Antibody Fv variants against the toxin RelE

The surface covered by this antibody Fv was formed mainly by two helices near the N-terminus of the target, with a neighbouring strand at one edge. It had a hydrophobic middle of phenylalanine, leucine and proline side chains and a rim of charged residues, many of them basic. The target was the addiction module toxin RelE from the Terrabacteria group. All structures and binding changes described here were computed, and none was measured.

Target sequence: MPEFQLVPSKRFEDDFRELPKKIQSQVLKALDRIKTDPYHGQKLRGVKIGQYRYRVGDYRIRYDIERLAIYLHVVRHRSEVYRK

Starting Fv: VH: QVQLVQSGAEVKKPGASVKVSCKASGYDFTSSDMNWVRQAPGQGLEWMGEINASNGKTYYDEKFQGRVTMTRDTSISTAYMELSRLRSDDTAVYYCARSTILEGYSPEYWGQGTTVTVSS VL: DIQMTQSPSFLSASVGDRVTITCRASQSIDIFLAWYQQKPEKAPKRLIYKISSLSSGVPSRFSGSGSGTEFTLTISSLQPEDFATYYCQQDQSVLQTFGQGTKLEIK

Predicted starting complex, target first:
Amino acid sequence: MPEFQLVPSKRFEDDFRELPKKIQSQVLKALDRIKTDPYHGQKLRGVKIGQYRYRVGDYRIRYDIERLAIYLHVVRHRSEVYRK
Amino acid sequence: QVQLVQSGAEVKKPGASVKVSCKASGYDFTSSDMNWVRQAPGQGLEWMGEINASNGKTYYDEKFQGRVTMTRDTSISTAYMELSRLRSDDTAVYYCARSTILEGYSPEYWGQGTTVTVSS
Amino acid sequence: DIQMTQSPSFLSASVGDRVTITCRASQSIDIFLAWYQQKPEKAPKRLIYKISSLSSGVPSRFSGSGSGTEFTLTISSLQPEDFATYYCQQDQSVLQTFGQGTKLEIK
């Protein structure tokens, strides 16, 4: 039975710490869903890192899948994505 | 494998200070928070505070504000807790404990504990 | 701050029994609830985090449930090695707090 491991980057950790507590809770619930089925996230094309995106309200989690590891890169408000 | 090794037992007089060290290994020290929790003889667990190992930001329980200082040295992966103006009711085992954000900040890995005895 | 109240304070049970320990928070703590086991003269061991997630190496006879302000730790078939004191803990607040503990004695 395959069990994925979440591997947060330092940037993801910094992002997460700055989130409101309610959003932190929603992100942790989303991470449980991602760990269960990481391929359910939206796959993005033309990017080097964070090829998968998972929506959490107005926030987006970006991650990659390598074997049984889920590399969490960032969690950003949707408005920050559009700025750059 | 994650390991937290604390400094040895201390005997102090009332009014003195104590500084307990906690050396971490087996993980990226700057990717987690270090908690300090104490336990008086026969009593329950009492959270004292935490330090973000990356940026040094601290949060202390109000009971210890003004008496406790938590620091870290990232070059040797070591966290410190200093408690000043010791009283006899500060006699306890002091634990360091590592938490990460993916597990809701609850500490998972604990040091072996450091006994601090405050007696006249 | 958020007060955590456990019940019962003491519990005696036989090997094979189903044991339930409850924890009540003074206000909602969302998912930020953990359970710890502590044996005499040992550091606490985290059993469960985020209400129901088992920590690595914890036997499946341990389970957690609850929501909001009411939470339970269940041991489905008590083993001799399960005698210990059990603590719940919240980290909804930056000022974390533990319950007062439940001492489980095995007959």
């Amino acid at each position: 039975m395959p069990e994925f491991q979440l591997v947060p980057s330092k940037r993801f950790e910094d992002d997460f710490r700055e989130l409101p507590k309610k959003i932190q809770s929603q992100v942790l619930k989303a991470l449980d869903r991602i760990k269960t089925d990481p391929y359910h996230g939206q796959k993005l094309r033309g990017v080097k890192i964070g090829q998968y995106r998972y929506r959490v309200g107005d926030y987006r989690i970006r991650y990659d899948i390598e074997r049984l590891a889920i590399y969490l890169h960032v969690v950003r408000h949707r408005s920050e994505v559009y700025r750059k | 494998q994650v390991q937290l090794v604390q400094s040895g037992a201390e005997v102090k007089k009332p009014g003195a200070s104590v500084k307990v060290s906690c050396k971490a290994s087996g993980y990226d020290f700057t990717s987690s928070d270090m908690n300090w929790v104490r336990q008086a003889p026969g009593q329950g667990l009492e959270w004292m505070g935490e330090i973000n190992a990356s940026n040094g930001k601290t949060y202390y329980d109000e009971k210890f504000q003004g008496r406790v200082t938590m620091t870290r040295d990232t070059s040797i992966s070591t966290a410190y807790m200093e408690l000043s103006r010791l009283r006899s009711d500060d006699t306890a085992v002091y634990y360091c404990a590592r938490s990460t954000i993916l597990e809701g900040y609850s500490p998972e890995y604990w040091g072996q504990g450091t006994t601090v005895t405050v007696s006249s | 701050d958020i007060q955590m109240t456990q019940s019962p304070s003491f519990l005696s049970a036989s090997v094979g029994d189903r044991v339930t320990i409850t924890c009540r928070a003074s206000q909602s703590i969302d998912i930020f609830l953990a359970w710890y086991q502590q044996k005499p003269e040992k550091a606490p061991k985290r059993l469960i985090y985020k209400i129901s997630s088992l920590s690595s190496g914890v036997p499946s006879r341990f389970s957690g449930s609850g929501s909001g302000t009411e939470f339970t730790l269940t041991i489905s078939s008590l083993q001799p090695e399960d005698f210990a004191t059990y603590y719940c803990q919240q980290d909804q607040s930056v000022l974390q707090t533990f319950g007062q503990g439940t001492k489980l004695e095995i007959k």

Residues are numbered sequentially along each chain, without an antibody numbering scheme. In the starting model, heavy-chain Ile101 of CDR-H3 lay against target Phe12, Glu13, Phe16 and Arg17, with heavy-chain Leu102 on target Pro8 and heavy-chain Tyr105 on target Phe16. Light-chain Ile31 and Phe32 covered the target helix from Lys21 to Lys29. Salt bridges joined heavy-chain Asp33 to target Arg17, light-chain Asp30 to target Lys29, and light-chain Lys50 to target Asp32. Each variant was made from the best design up to that point, called the parent, and compared with it.

Heavy-chain E108D shortened an acidic CDR-H3 side chain that had no stable contact with the target. The result was a predicted gain, and the mutation was carried forward. Asp108 also stayed clear of the target, so the contacts did not explain the improvement.

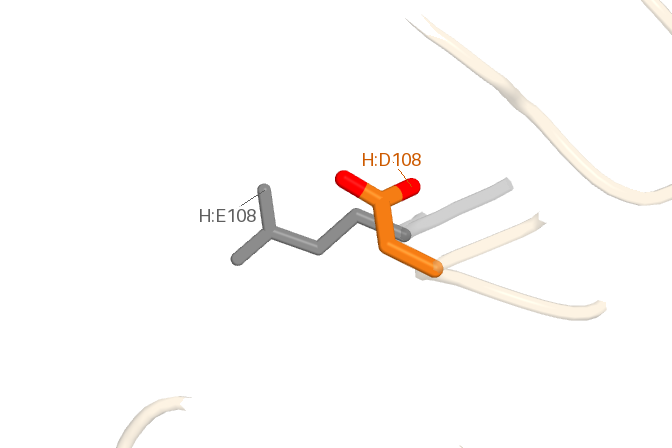
Heavy-chain E108D, with the old side chain in gray and the new one in orange; target residues, blue in these close-ups, are too distant to appear here. Only one of the repeated predictions is pictured each time, with dashes for its possible hydrogen bonds; a bond that most other predictions lack is treated as absent in the text.

Heavy-chain G104Y put a large aromatic ring in place of a CDR-H3 glycine that only grazed target Leu28. Predicted binding was far weaker, and the parent was kept. The variant could not be placed reliably on the target. There may have been no room for a ring so near the helix, or the loop may have needed a backbone shape that glycine adopts more easily.

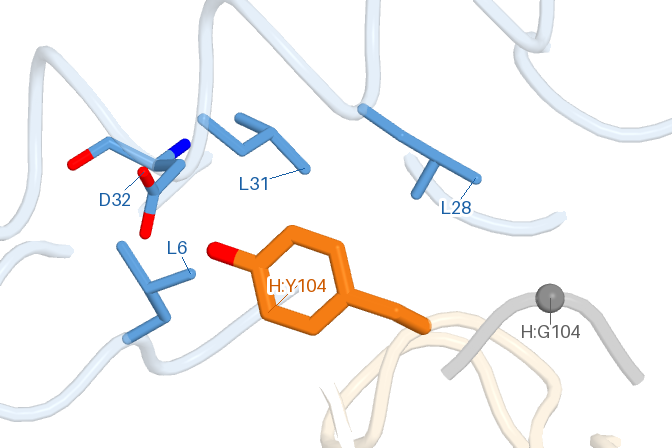
Heavy-chain G104Y beside target Leu6, Leu28, Leu31 and Asp32.

Heavy-chain D33Y replaced the CDR-H1 aspartate that formed a salt bridge with target Arg17. This variant scored far below the parent and was dropped. Its position on the target was uncertain, so no new contacts could be assigned. The likely cost was the charge pair, which a neutral tyrosine cannot supply.

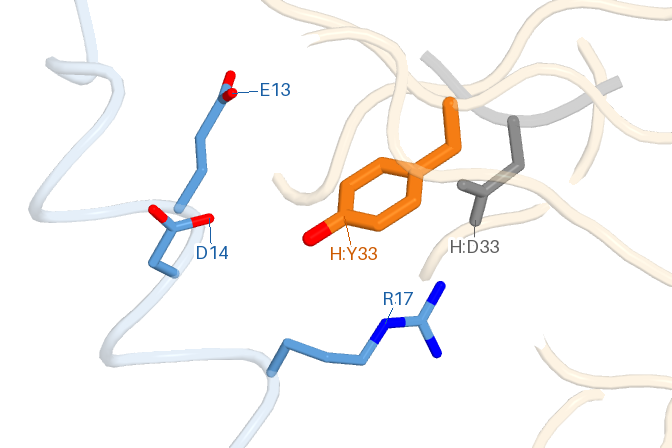
Heavy-chain D33Y with target Glu13, Asp14 and Arg17.

Light-chain D30W changed a CDR-L1 aspartate that, in this parent, hydrogen-bonded to target Ser25 and paired with target Lys22. A large predicted loss followed, and Asp30 stayed. No dependable model of the complex emerged. A small acid probably suited this polar, lysine-rich stretch much better than a bulky, uncharged indole.

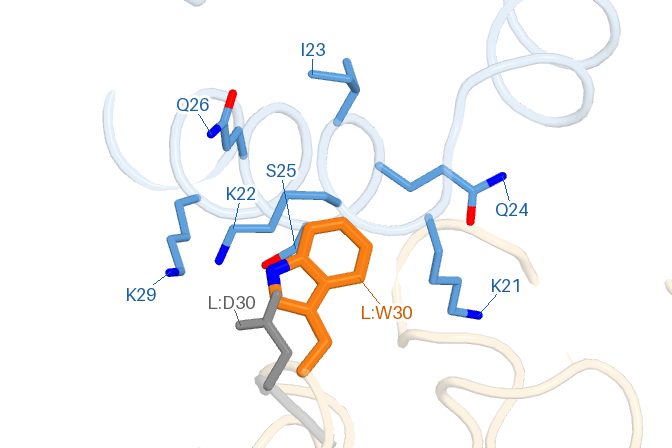
Light-chain D30W, superimposed on the earlier design's pose, with target residues including Lys22, Ser25 and Lys29.

Light-chain L95P introduced proline at a CDR-L3 position where leucine made no lasting contact with the target. The variant outperformed the parent in silico and took its place. Pro95 did not engage the target either. Proline restricts the backbone and is common at this point in kappa light chains, so it may have steadied the loop.

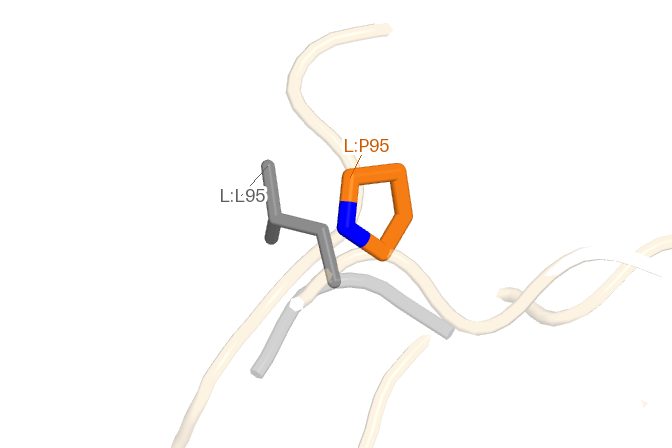
Light-chain L95P, with no target residue near enough to show.

Heavy-chain E103D removed one methylene from a CDR-H3 glutamate that had no regular partner on the target. The modelled interaction got stronger, and Asp103 was retained. It formed no steady contact of its own. An effect on the loop that presents heavy-chain Ile101 and Leu102 was plausible, though the contacts did not establish one.

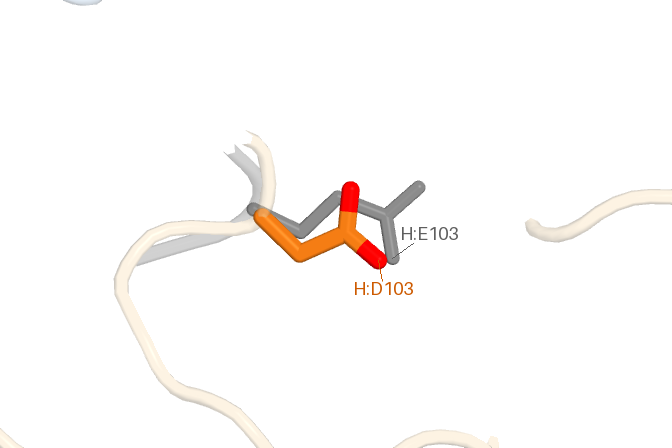
Heavy-chain E103D, with no target residue within drawing range.

Heavy-chain P107L exchanged a proline near the base of CDR-H3, without a persistent target contact, for leucine. Predicted binding was about the same, so the parent stood. Leu107 likewise stayed off the target, and the loop apparently tolerated either residue.

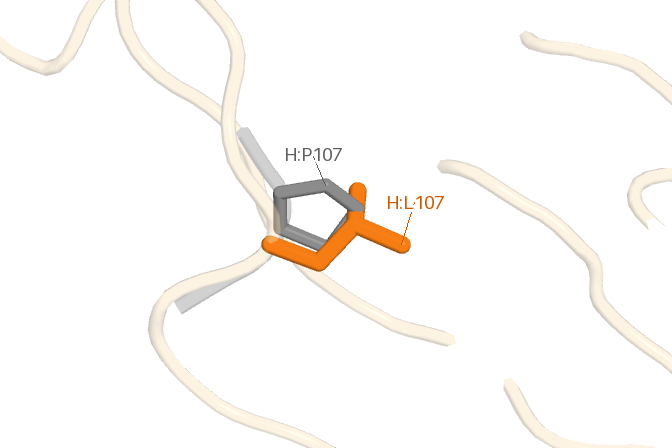
Heavy-chain P107L, too far from the target for any of its residues to be drawn.

Heavy-chain L102Y enlarged the CDR-H3 leucine that rested on target Leu6 and Pro8. It underperformed in silico and was set aside. Tyr102 kept the contact with target Pro8, reached Leu31, and both touched and hydrogen-bonded to Glu13. However, it left target Leu6, and heavy-chain Ile101 came away from target Phe12. The ring seemed to win its new contacts at the expense of a better hydrophobic fit.

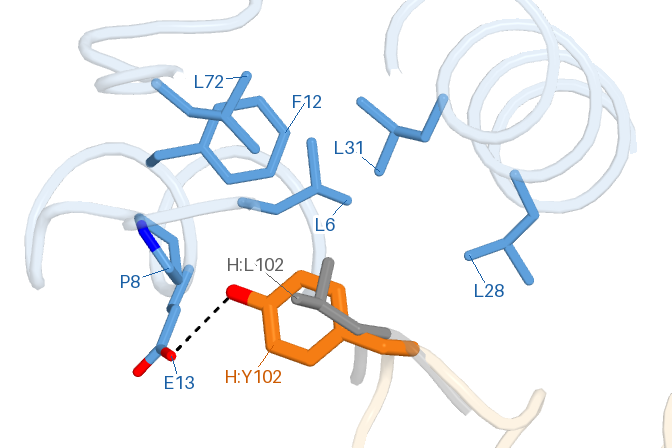
Heavy-chain L102Y among target residues including Leu6, Pro8, Phe12, Glu13 and Leu31.

Heavy-chain Y105F took the hydroxyl off the CDR-H3 ring that lay against target Phe16. The variant scored about level with the parent and was not adopted. Phe105 still met target Phe16 and also touched Arg17, which suggested that the ring did the packing and the hydroxyl added little.

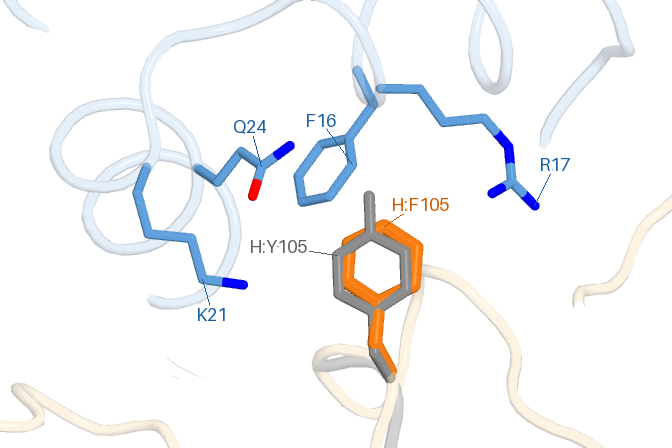
Heavy-chain Y105F with target Phe16, Arg17, Lys21 and Gln24.

Heavy-chain D33Y was tried again on a parent that had since acquired light-chain L95P and heavy-chain E103D, and in which Asp33 still paired with target Arg17. The predicted loss was large, and the aspartate remained. This time the model showed Tyr33 lying against target Arg17 with no salt bridge, while heavy-chain Ile101 lost its contact with that arginine. A new hydrogen bond from heavy-chain Ser31 to target Lys10 evidently did not compensate. Both tests pointed to a need for a compact, negatively charged partner for the arginine.

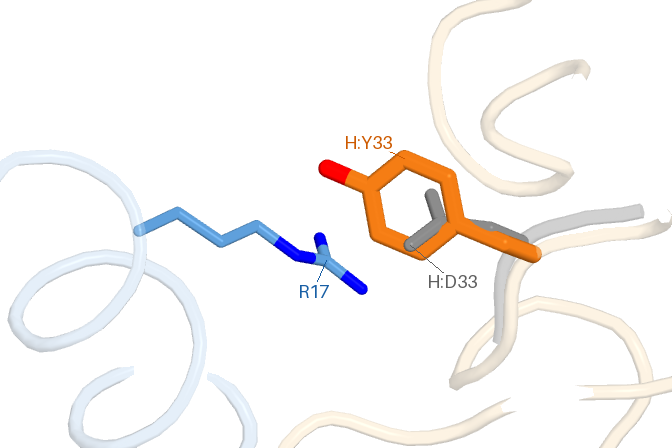
Heavy-chain D33Y next to target Arg17.

Heavy-chain S31H placed histidine at a CDR-H1 position where serine only brushed target Lys10 and Glu13. The modelled interaction was essentially unchanged, and serine was kept. His31 packed against both residues and hydrogen-bonded to target Glu13. At this polar edge, the new contacts may merely have replaced similarly good ones with water.

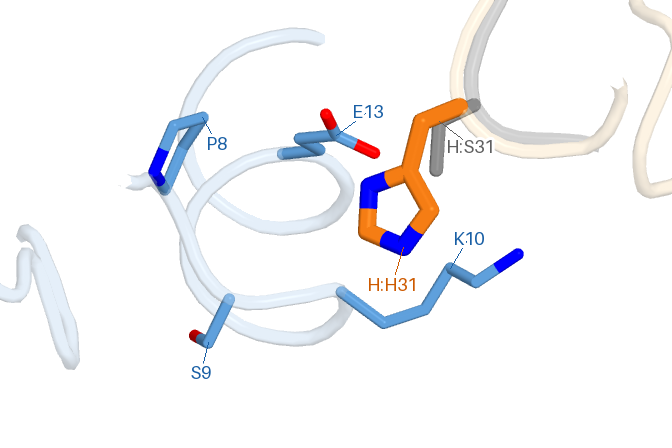
Heavy-chain S31H with target Pro8, Ser9, Lys10 and Glu13.

Light-chain I31T substituted a smaller, more polar residue for the CDR-L1 isoleucine that sat on target Ser25 and Leu28. Predicted binding was weaker, so the mutation was discarded. Thr31 still touched target Ser25 but no longer reached Leu28, and the loss of that hydrophobic contact was the likely cause.

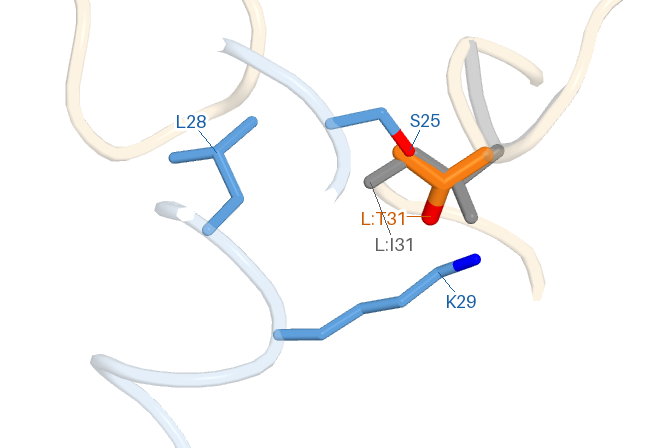
Light-chain I31T facing target Ser25, Leu28 and Lys29.

Heavy-chain L102W put tryptophan in place of the leucine in contact with target Leu6 and Pro8. The modelled interaction got much weaker, leaving the parent unchanged. Trp102 spread over target Pro8, Phe12, Glu13 and Leu31, and heavy-chain Tyr105 picked up target Gln24. As with tyrosine, though, the contact with target Leu6 disappeared and heavy-chain Ile101 lost target Phe12. The larger ring fared worse than the smaller, consistent with a site sized for leucine.

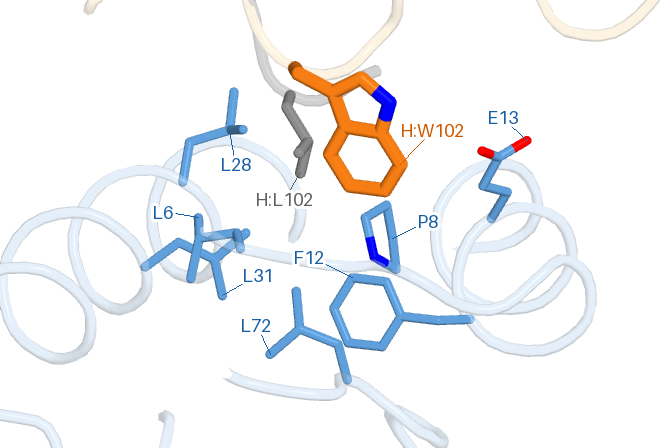
Heavy-chain L102W among target residues including Leu6, Pro8, Phe12, Glu13 and Leu31.

Light-chain V94K brought a positive charge to a CDR-L3 position where valine had no stable target contact. It scored above the parent and was carried forward. Lys94 found no steady partner on the target, so the contacts offered no reason for the gain.

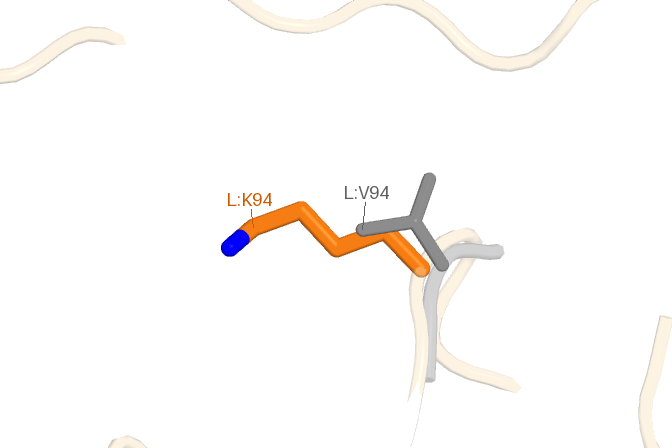
Light-chain V94K, with no target residue close enough to appear.

Light-chain I29V trimmed a CDR-L1 isoleucine that did not consistently touch the target. There was no clear predicted gain or loss, and isoleucine stayed. Val29 also lay outside the interface, where a similar branched side chain probably supported the loop about as well.

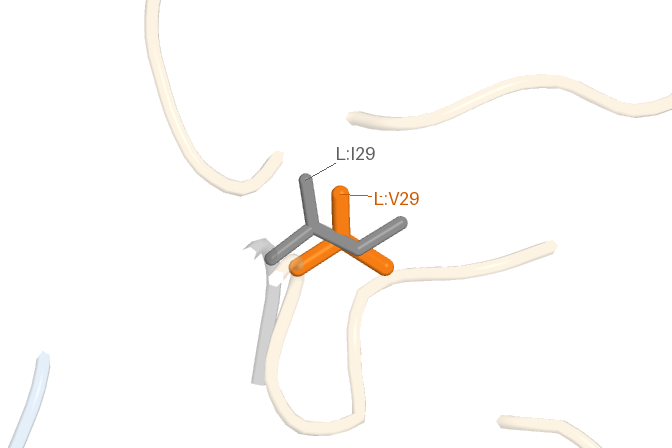
Light-chain I29V, with the target out of drawing range.

Heavy-chain P107L was repeated on the parent that now carried light-chain V94K, with Pro107 still making no lasting target contact. The two designs again scored about alike, and proline was kept. Leu107 gained no contact, in keeping with a position that accepted both residues.

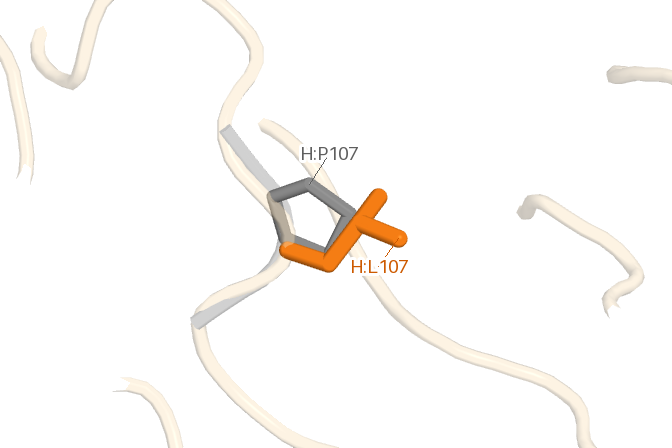
Heavy-chain P107L, with no target residue nearby to draw.

Light-chain D91S neutralised a CDR-L3 aspartate that held target Lys21 through a salt bridge and a backbone hydrogen bond. Predicted binding hardly moved, and the parent was retained. Ser91 kept the backbone bond but lost the salt bridge, while light-chain Gln92 gained packing and a backbone hydrogen bond with the same lysine. These may have offset the missing charge.

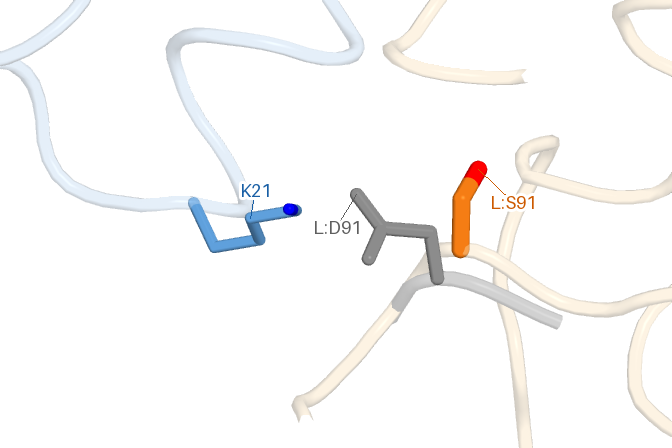
Light-chain D91S next to target Lys21.

The best design overall carried heavy-chain E103D/E108D and light-chain V94K/L95P. Its predicted binding was far stronger than that of the starting Fv, and its interface was modelled with confidence.

Final Fv: VH: QVQLVQSGAEVKKPGASVKVSCKASGYDFTSSDMNWVRQAPGQGLEWMGEINASNGKTYYDEKFQGRVTMTRDTSISTAYMELSRLRSDDTAVYYCARSTILDGYSPDYWGQGTTVTVSS VL: DIQMTQSPSFLSASVGDRVTITCRASQSIDIFLAWYQQKPEKAPKRLIYKISSLSSGVPSRFSGSGSGTEFTLTISSLQPEDFATYYCQQDQSKPQTFGQGTKLEIK

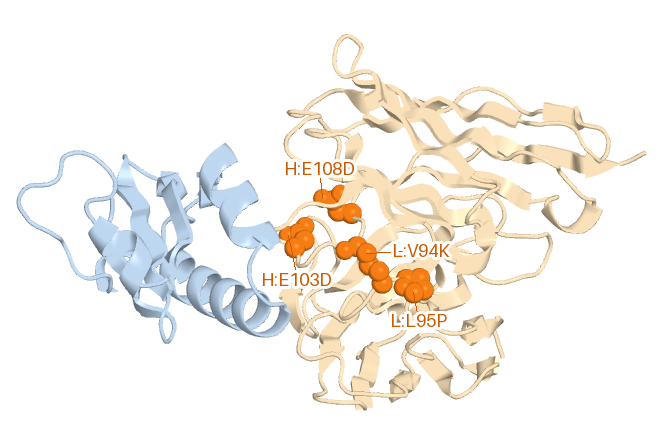
The whole final complex, with the target in pale blue, the Fv in pale orange and the side chains that differ from the start as orange spheres.

Taken together, the predictions favored closely fitting hydrophobic side chains across the middle of the site. These were heavy-chain Ile101 against target Phe12 and Phe16, heavy-chain Leu102 on target Pro8, and either tyrosine or phenylalanine at heavy-chain 105 against target Phe16. Light-chain Ile31 and Phe32 covered target Ser25 and Leu28. Around the rim, the predictions favored complementary charge, most clearly heavy-chain Asp33 opposite target Arg17 and light-chain Asp30 beside target Ser25 and Lys29. The final model also paired heavy-chain Asp28 with target Lys10 and light-chain Lys50 with target Asp32, although these binder residues, like heavy-chain Ile101 and light-chain Phe32, were never varied. At target Lys21, either aspartate or serine served at light-chain 91.

The predictions disfavored aromatic rings at heavy-chain 102 or 104, aromatic replacements for the acids at heavy-chain 33 and light-chain 30, and a smaller polar residue at light-chain 31. Added contacts alone did not bring a predicted gain. What the predictions favored was keeping the contacting side chains and adjusting the CDR3 loops around them, with aspartates at heavy-chain 103 and 108, lysine at light-chain 94 and proline at light-chain 95.